Target, a MoaD/ThiS family protein from Alphaproteobacteria: MPEQAVAPHPNPLPMLERGTGKGNGSPMAHVTLIGNLRQFTGGVTELDIEAANVRQLFVRLGEKHPALAPHLEKGLAVAIDGQIYQDALLQQIGSDSEVHILPQIAGG

Starting nanobody, numbered sequentially along the chain: QVQLQESGGGLVQAGGSLRLSCVASGRLDINTLMVWFRQAPGKERKFVAAILRTSTTYAESVKGRFTISRDNAKNTVHLQMNSLKPEDTAVYYCHSVNSRRREEYWGKGTQVTVSS

A model of the two together, with the target as the first chain:
């Protein structure tokens, strides 16, 4: 239990010491691409991506796999640590979060 | 190895209802994502609905008409399909994904045919 921020209430700071899971910029997400999304990555379905939130995750996934990028737009659902979020680009991603990217749900 | 088996498909008139079931042969842990997909002839397999724990999401084309649910005691996922339309005609597939175990499985599918 090293240095503590002086704040008397729990708050996250960029230099947080509290607990583990503070990364060196962004937490590592364990990402699984569901359904036909693998066709845009040449068959890769599982990736480890550093990202603090869904927006950053989508940007970095698209940089790694450019063919995937157009399919990471709104209307996509993301499961993070047992909860499914839709259109939640600012949803935070924790250290070692299990993330599922669901195919486009706008069509059917 | 887990095997998934769908049932409950059939022929139904437009406006009718069907209830699909997907039974897993092995235990599905709480972190297993369960998904329904469907595939019309000559078309790509398309997302229908997903459930993880109690959290659910649906394709826009089925919202308000379909309900996904999960019975953990029976290792079963259901898809209640109401107000069926001819456009819902497809083979429906159950899919499981467990990212922690790096496992995914597909069922063999069950045919749903909606006549007008």
């Amino acid at each position: 239990m090293p240095e503590q921020a002086v704040a008397p209430h729990p708050n996250p700071l960029p230099m947080l010491e509290r607990g583990t899971g503070k990364g060196n910029g962004s937490p590592m997400a364990h990402v699984t691409l569901i359904g036909n999304l693998r066709q845009f990555t040449g068959g890769v379905t599982e990736l480890d991506i550093e990202a603090a939130n869904v927006r950053q995750l989508f940007v970095r996934l698209g940089e790694k796999h450019p063919a995937l990028a157009p399919h990471l737009e709104k209307g996509l659902a993301v499961a993070i640590d047992g909860q499914i979020y839709q259109d939640a680009l600012l949803q935070q991603i924790g250290s070692d979060s299990e993330v599922h990217i669901l195919p486009q749900i706008a069509g059917g | 190895q887990v095997q998934l088996q769908e049932s409950g498909g059939g022929l139904v008139q437009a406006g009718g209802s069907l209830r699909l079931s997907c039974v897993a042969s092995g235990r599905l842990d709480i972190n297993t994502l369960m998904v329904w997909f469907r595939q019309a002839p000559g078309k790509e397999r398309k997302f229908v609905a997903a459930i993880l724990r109690t959290s659910t999401t649906y394709a826009e084309s089925v919202k308000g008409r379909f309900t996904i649910s999960r019975d953990n005691a029976k290792n079963t996922v259901h898809l209640q399909m109401n107000s069926l339309k001819p456009e819902d005609t497809a083979v429906y597939y159950c899919h499981s994904v467990n990212s922690r175990r790096r496992e995914e499985y597909w069922g063999k599918g069950t045919q749903v045919t909606v006549s007008s």

All structures and outcomes here are computed predictions, and none has been checked by experiment.

## Design 1

With the starting nanobody as the template, what does L52Y/T57R in CDR2 do?

It is predicted to bind worse, so the template stays. The binder's Leu52 touches the target's Gly82 and Ile84, whereas tyrosine spreads across Ala79 to Ile84 and His100, adding backbone hydrogen bonds. The new Arg57 reaches the target's Ile105 as well as Ile84. These extra contacts do not explain the decline, though placing a charge against two isoleucines may be costly.

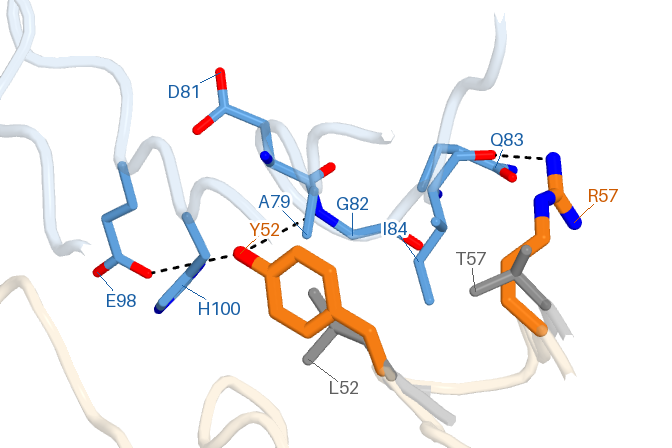
L52Y/T57R near the target's Gly82, Ile84 and His100, with old side chains gray, new ones orange and target residues blue. Here and below, any dashes link polar atoms that lie close in one sampled model; the description keeps to bonds found in a majority of the models.

## Design 2

How does T57L fare on its own?

The modelled interface improves, and T57L enters the template. Threonine meets only the target's Ile84, but leucine also reaches Ala77, Gln86, Leu102 and Ile105. This patch is mostly hydrophobic, and a longer nonpolar side chain probably covers it more fully.

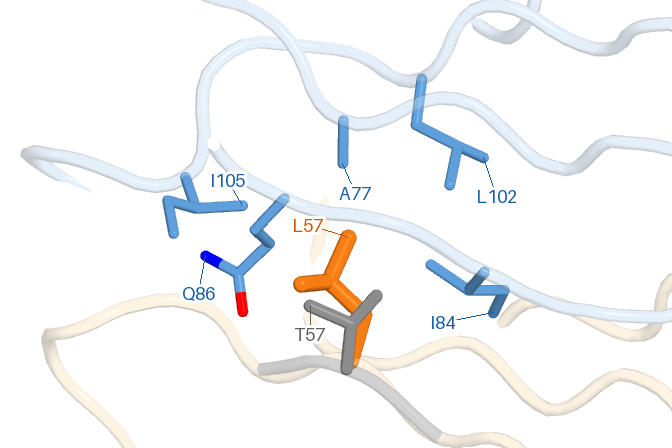
T57L with the target's Ala77, Ile84, Gln86, Leu102 and Ile105.

## Design 3

What follows from N31T in CDR1?

Predicted affinity is about the same, and the mutation is not kept. Neither asparagine nor threonine makes lasting contact with the target here, so the exchange has little to act on.

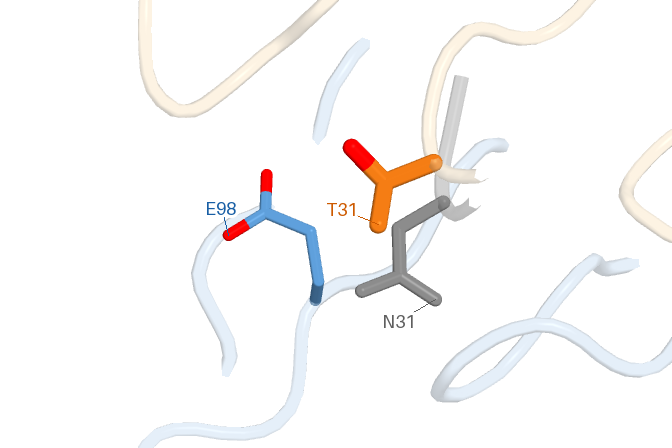
N31T with the target's Glu98.

## Design 4

What is the effect of L52T/T54E in CDR2?

The pair is predicted to improve binding, and both mutations join the template. Thr52 retains leucine's contacts with the target's Gly82 and Ile84 and adds a hydrogen bond to the Gly82 backbone. Where the binder's Thr54 has no stable partner, Glu54 lies against the target's Gln83 and forms a backbone-to-backbone hydrogen bond with Gly82. The loop seems better secured, but neither mutation can be credited alone.

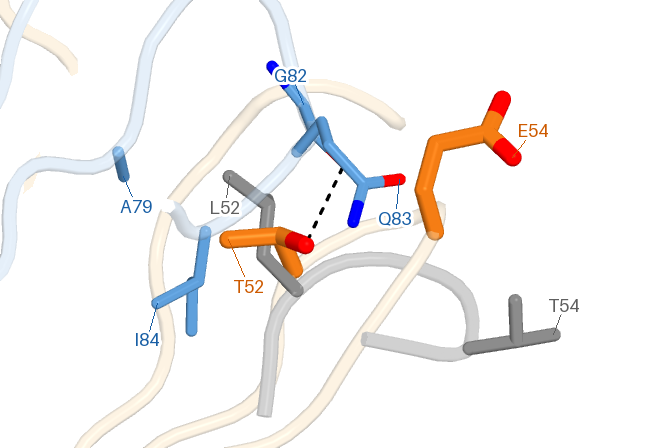
L52T/T54E with the target's Ala79, Gly82, Gln83 and Ile84.

## Design 5

How does T52S/S99H, spanning CDR2 and CDR3, compare with the template?

Predicted binding is essentially unchanged, and the template stands. Ser52 still touches the target's Gly82 but gives up the hydrogen bond and the Ile84 contact. His99 loses serine's hydrogen bonds to the target's Thr32, Val99 and His100, keeps its backbone bond to Glu98, and newly meets Val31 and Glu46. Added surface contact may offset the missing bonds.

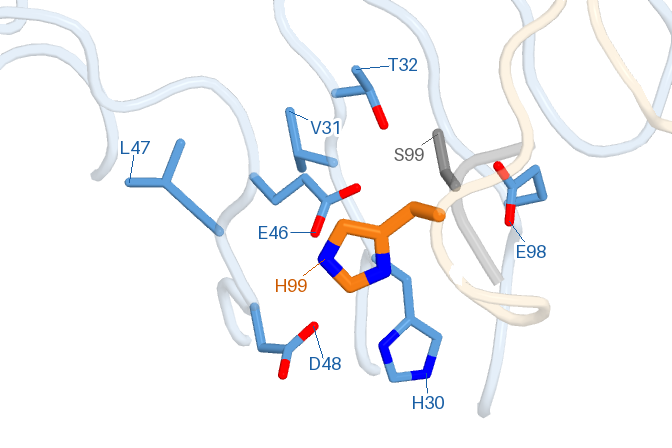
S99H with the target's His30, Val31, Thr32, Glu46 and Glu98.

## Design 6

What happens with L57R in CDR2 and E104D in CDR3?

The modelled interface deteriorates sharply, and both are discarded. Arg57 keeps most of leucine's neighbours and hydrogen-bonds to the target's Gln86, but loses Leu102 and brings charge to a hydrophobic patch. The binder's Glu104 forms a salt bridge with the target's Arg38, which the shorter aspartate does not make. Either change could be responsible.

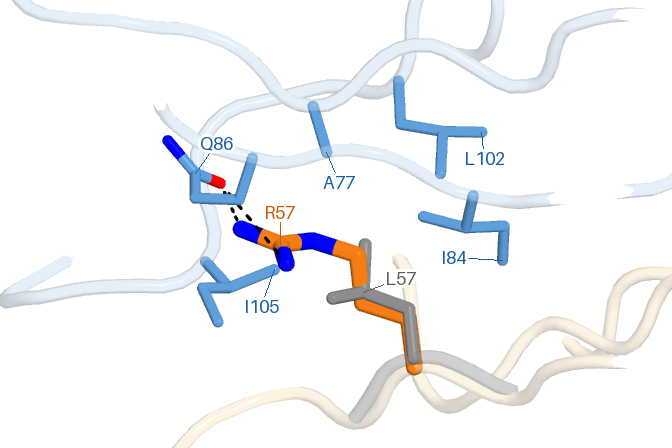
L57R with the target's Ala77, Ile84, Gln86, Leu102 and Ile105.

## Design 7

What does R102Y/E103H do in CDR3?

Predicted affinity is much lower, so neither is retained. The binder's Arg102 rests against the target's Glu46 and forms a salt bridge with Asp48, while tyrosine keeps only the Glu46 contact. His103 lacks even glutamate's glancing contact with Glu46. The binder's Ser99 also loses hydrogen bonds to the target's Thr32 and His100, suggesting that the disturbance spreads along the loop.

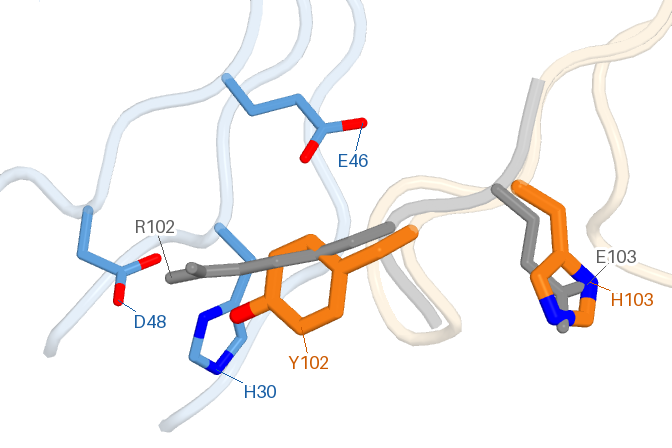
R102Y/E103H with the target's His30, Glu46 and Asp48.

## Design 8

How does the nanobody respond to S55D in CDR2 with N98Q in CDR3?

It is predicted to bind far worse, and the pair is dropped. The binder's Ser55 hydrogen-bonds to the target's Gln83 and the Ile84 backbone. Aspartate keeps only the second bond and sets a charge beside a hydrophobic side chain. The binder's residue 98 merely grazes the target's Glu98 and His100 in either form. The visible loss is at position 55, but N98Q may contribute too.

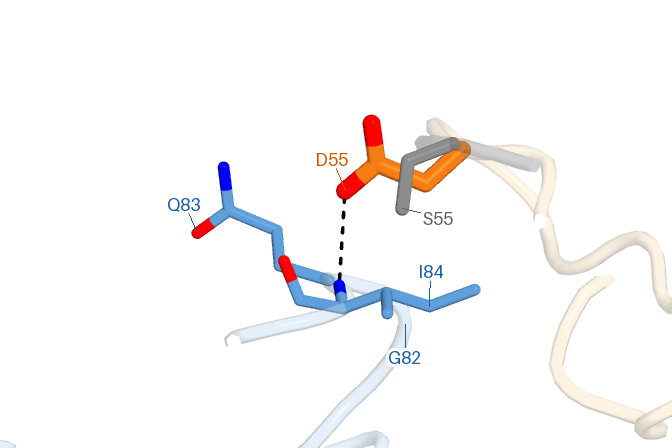
S55D with the target's Gly82, Gln83 and Ile84.

## Design 9

What comes of exchanging one hydrophobic residue for another with L57V?

This mutation is predicted to impair binding severely, so leucine stays. Valine touches the target's Ile84 and Ile105 but no longer Ala77, Gln86 or Leu102. Like the original threonine, it is short and branches close to the backbone, which suggests that this patch calls for reach as well as hydrophobicity.

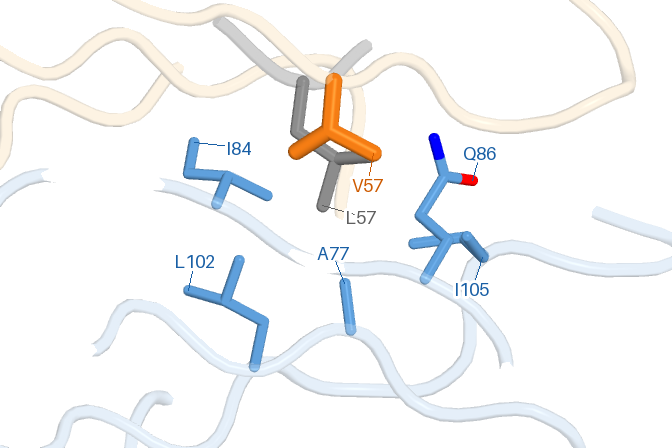
L57V with the target's Ala77, Ile84, Gln86, Leu102 and Ile105.

## Design 10

Where does S55M/Y58V in CDR2 leave the design?

The modelled interface deteriorates greatly, and the template is unchanged. Met55 lies against the target's Gln83 and Ile84 but, lacking a hydroxyl, makes neither of serine's hydrogen bonds. Position 58 only brushes the target's Ile105 as tyrosine or valine. Between them, the binder's Leu57 loses the target's Ala77 and Gln86, so the pair may unseat this stretch.

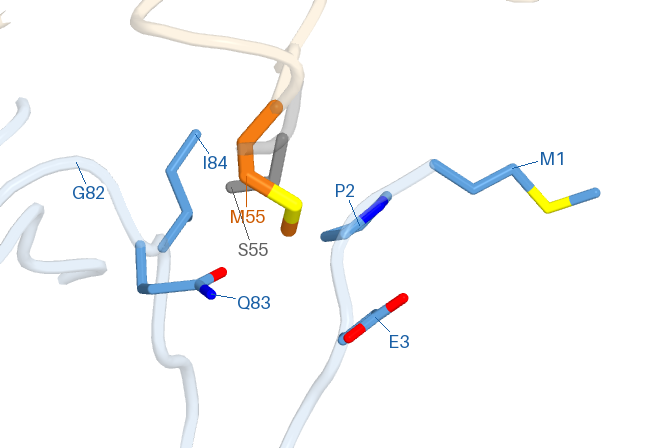
S55M with the target's Gly82, Gln83 and Ile84 and its first three residues.

## Design 11

What does R102G alone do in CDR3?

Predicted affinity is lower, and arginine is kept. Glycine loses the salt bridge to the target's Asp48 and nearly all contact with Glu46. A side chain facing these acidic residues appears useful, though glycine may also make the loop more flexible.

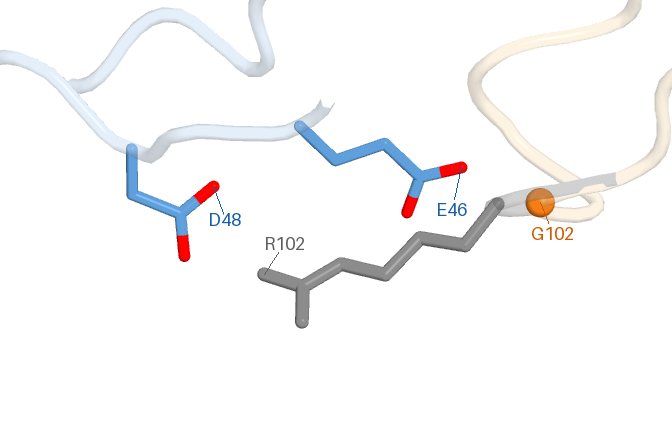
R102G with the target's Glu46 and Asp48.

## Design 12

How does N31L in CDR1 combine with A59D in CDR2?

The combination is predicted to bind much worse and is set aside. Position 31 stays marginal, skimming the target's Gly82 instead of Glu98 and His100. Asp59 loses alanine's contact with the target's Gly108 and scarcely meets Gln104. The binder's Phe47 and Leu57 both lose the target's Ile105, and its Glu60 loses a backbone hydrogen bond to that residue. A charge at 59 may dislodge the target's tail, although the mutations are not separated.

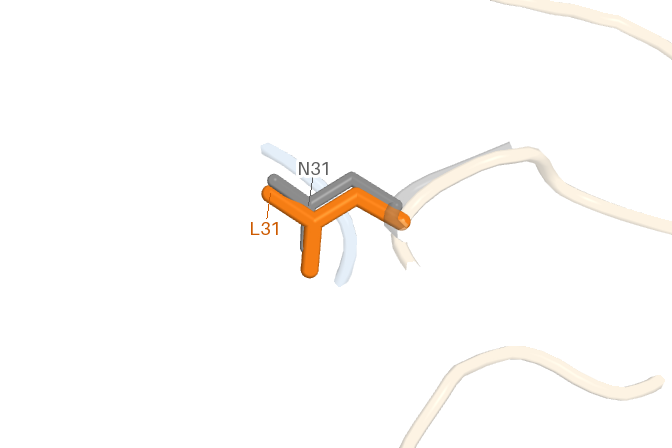
N31L, with the old binder laid onto the new pose and no target residue close enough to be drawn.

## Design 13

What is the result of T52L/Y58S in CDR2?

It is predicted to impair binding, and neither mutation is carried forward. The restored Leu52 touches the target's Gly82 and Ile84 without threonine's hydrogen bond. Ser58, like tyrosine, hardly meets the target's Ile105, yet the binder's Leu57 loses the target's Ala77 and Leu102. Tyr58 may help position its neighbour, but this pair cannot establish that.

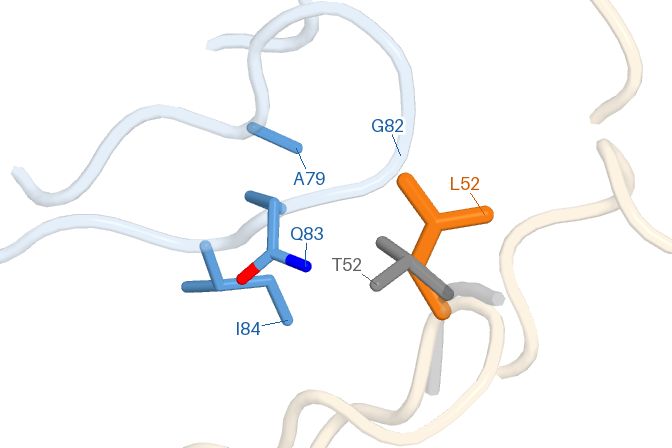
T52L with the target's Ala79, Gly82, Gln83 and Ile84.

## Design 14

How does T52Y in CDR2 fare alongside R102H in CDR3?

Predicted affinity holds roughly level, and the template remains. Tyr52 preserves the hydrogen bond to the target's Gly82 backbone and extends over Ala79 to Ile84 and His100. His102 trades the salt bridge with the target's Asp48 for a hydrogen bond to Glu46. Both may be tolerated, or a gain at one position may hide a loss at the other.

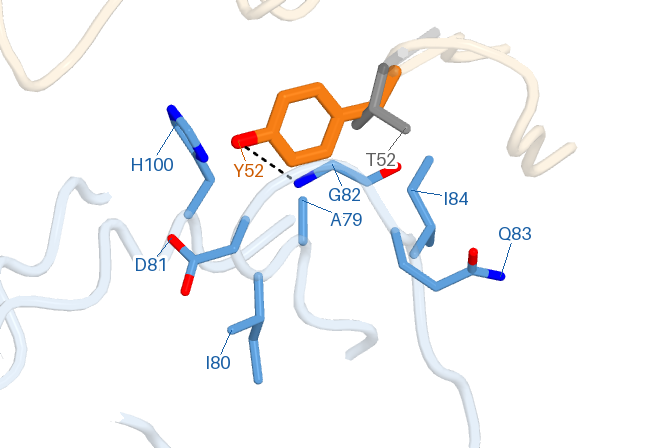
T52Y with the target's Ala79 through Ile84 and His100.

## Design 15

What does S55G/L57Y do in CDR2?

The nanobody is predicted to bind far worse, and the pair is not adopted. Its placement on the target is too uncertain to describe new contacts. Glycine removes the hydroxyl of the binder's Ser55, which bonds to the target's Gln83 and Ile84, and tyrosine may be too bulky for the patch that leucine fills.

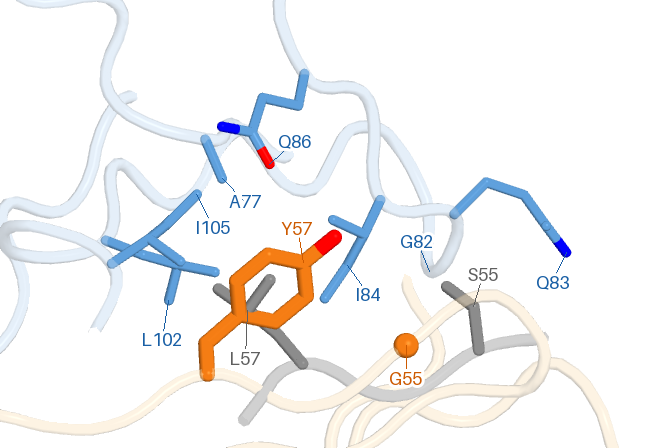
S55G/L57Y with target residues including Gln83, Ile84, Leu102 and Ile105.

## Design 16

What happens when N31T in CDR1 accompanies A59L in CDR2?

Predicted affinity is higher, and both mutations pass into the template. Where asparagine only grazes the target, Thr31 touches its Asp81 and Gly82 and hydrogen-bonds to its Glu98. Leu59 exchanges alanine's contact with the target's Gly108 for a hydrophobic one with Ile105. The gain comes even though the binder's Thr52 loses its hydrogen bond to the target's Gly82. N31T alone was neutral on an earlier template, but it makes new contacts here, so either mutation may contribute.

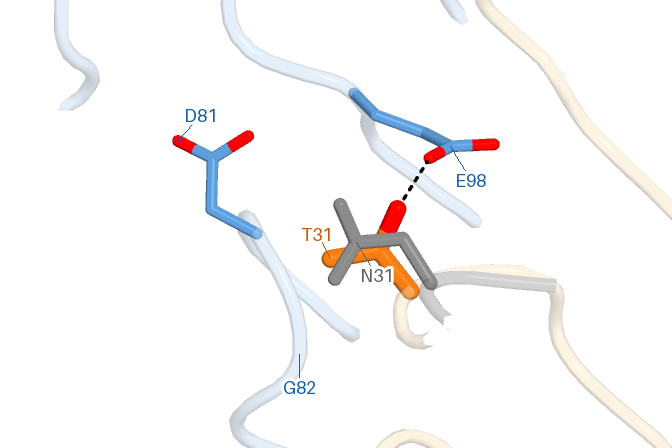
N31T with the target's Asp81, Gly82 and Glu98.

## Design 17

What is the effect of N98M in CDR3?

The modelled interface deteriorates markedly, so asparagine stays. The binder's Asn98 has only fleeting contact with the target's Glu98 and His100, and methionine has no regular partner, which hardly explains so large a change. Elsewhere, the binder's Leu33 loses the target's Leu102, and its Arg53 loses the target's Asp81 and Gly82. Asn98 may therefore help shape the binding loops.

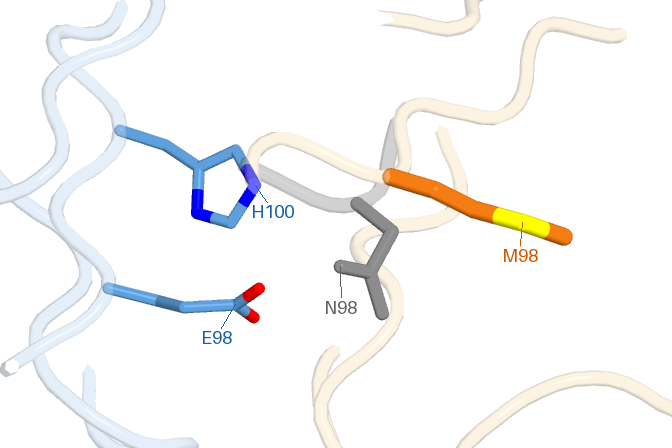
N98M with the target's Glu98 and His100.

## Design 18

How does S55K/T56F in CDR2 compare with the template?

Predicted affinity is far lower, and neither is kept. The model cannot place this nanobody reliably, so any explanation is tentative. Lysine puts a long, charged chain where serine hydrogen-bonds to the target's Gln83 and Ile84. Phenylalanine adds bulk where the binder's Thr56 only skims that isoleucine.

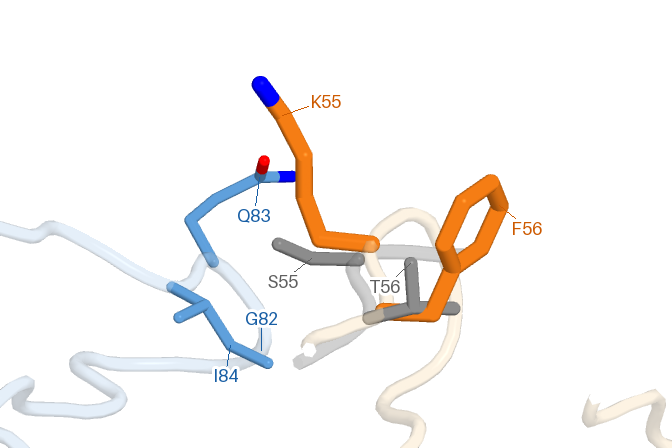
S55K/T56F with the target's Gly82, Gln83 and Ile84.

## What the target favors

Design 16 is the best overall, carrying N31T/L52T/T54E/T57L/A59L. It is predicted to bind far better than the starting nanobody, and its interface is modelled with confidence.

Its sequence: QVQLQESGGGLVQAGGSLRLSCVASGRLDITTLMVWFRQAPGKERKFVAAITRESTLYLESVKGRFTISRDNAKNTVHLQMNSLKPEDTAVYYCHSVNSRRREEYWGKGTQVTVSS

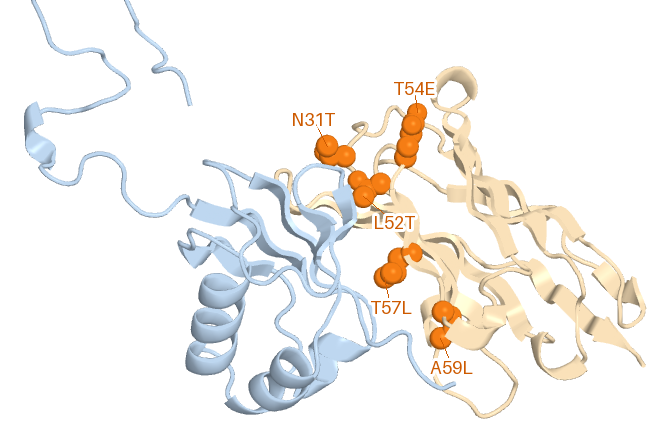
The whole final complex, with the target pale blue, the binder pale orange and side chains that differ from the start as orange spheres.

The predictions favor leucine at binder position 57, nonpolar and long enough to span the target's Ala77, Ile84, Leu102 and Ile105. The binder's Phe47 and Leu59 also cover Ile105, while its Glu60 holds that residue's backbone. Along the target's Asp81 to Ile84, they favor hydrogen bonding, with a small hydroxyl side chain at binder position 55. Thr52 and Glu54 help as a pair, though position 52 appears to accept several sizes.

On the target's acidic side, the predictions favor Arg102 in the binder facing Glu46 and Asp48, with histidine a possible alternative. In the best design, the binder's Thr31, Ser99 and Arg100 add polar contacts around the target's Glu98.

The clearest things to avoid are valine at binder position 57, methionine at 98 and glycine at 102, each predicted to weaken binding on its own. Charge at 57 or 59 and replacement of Ser55 or Tyr58 also look unfavorable, although that evidence comes only from paired mutations.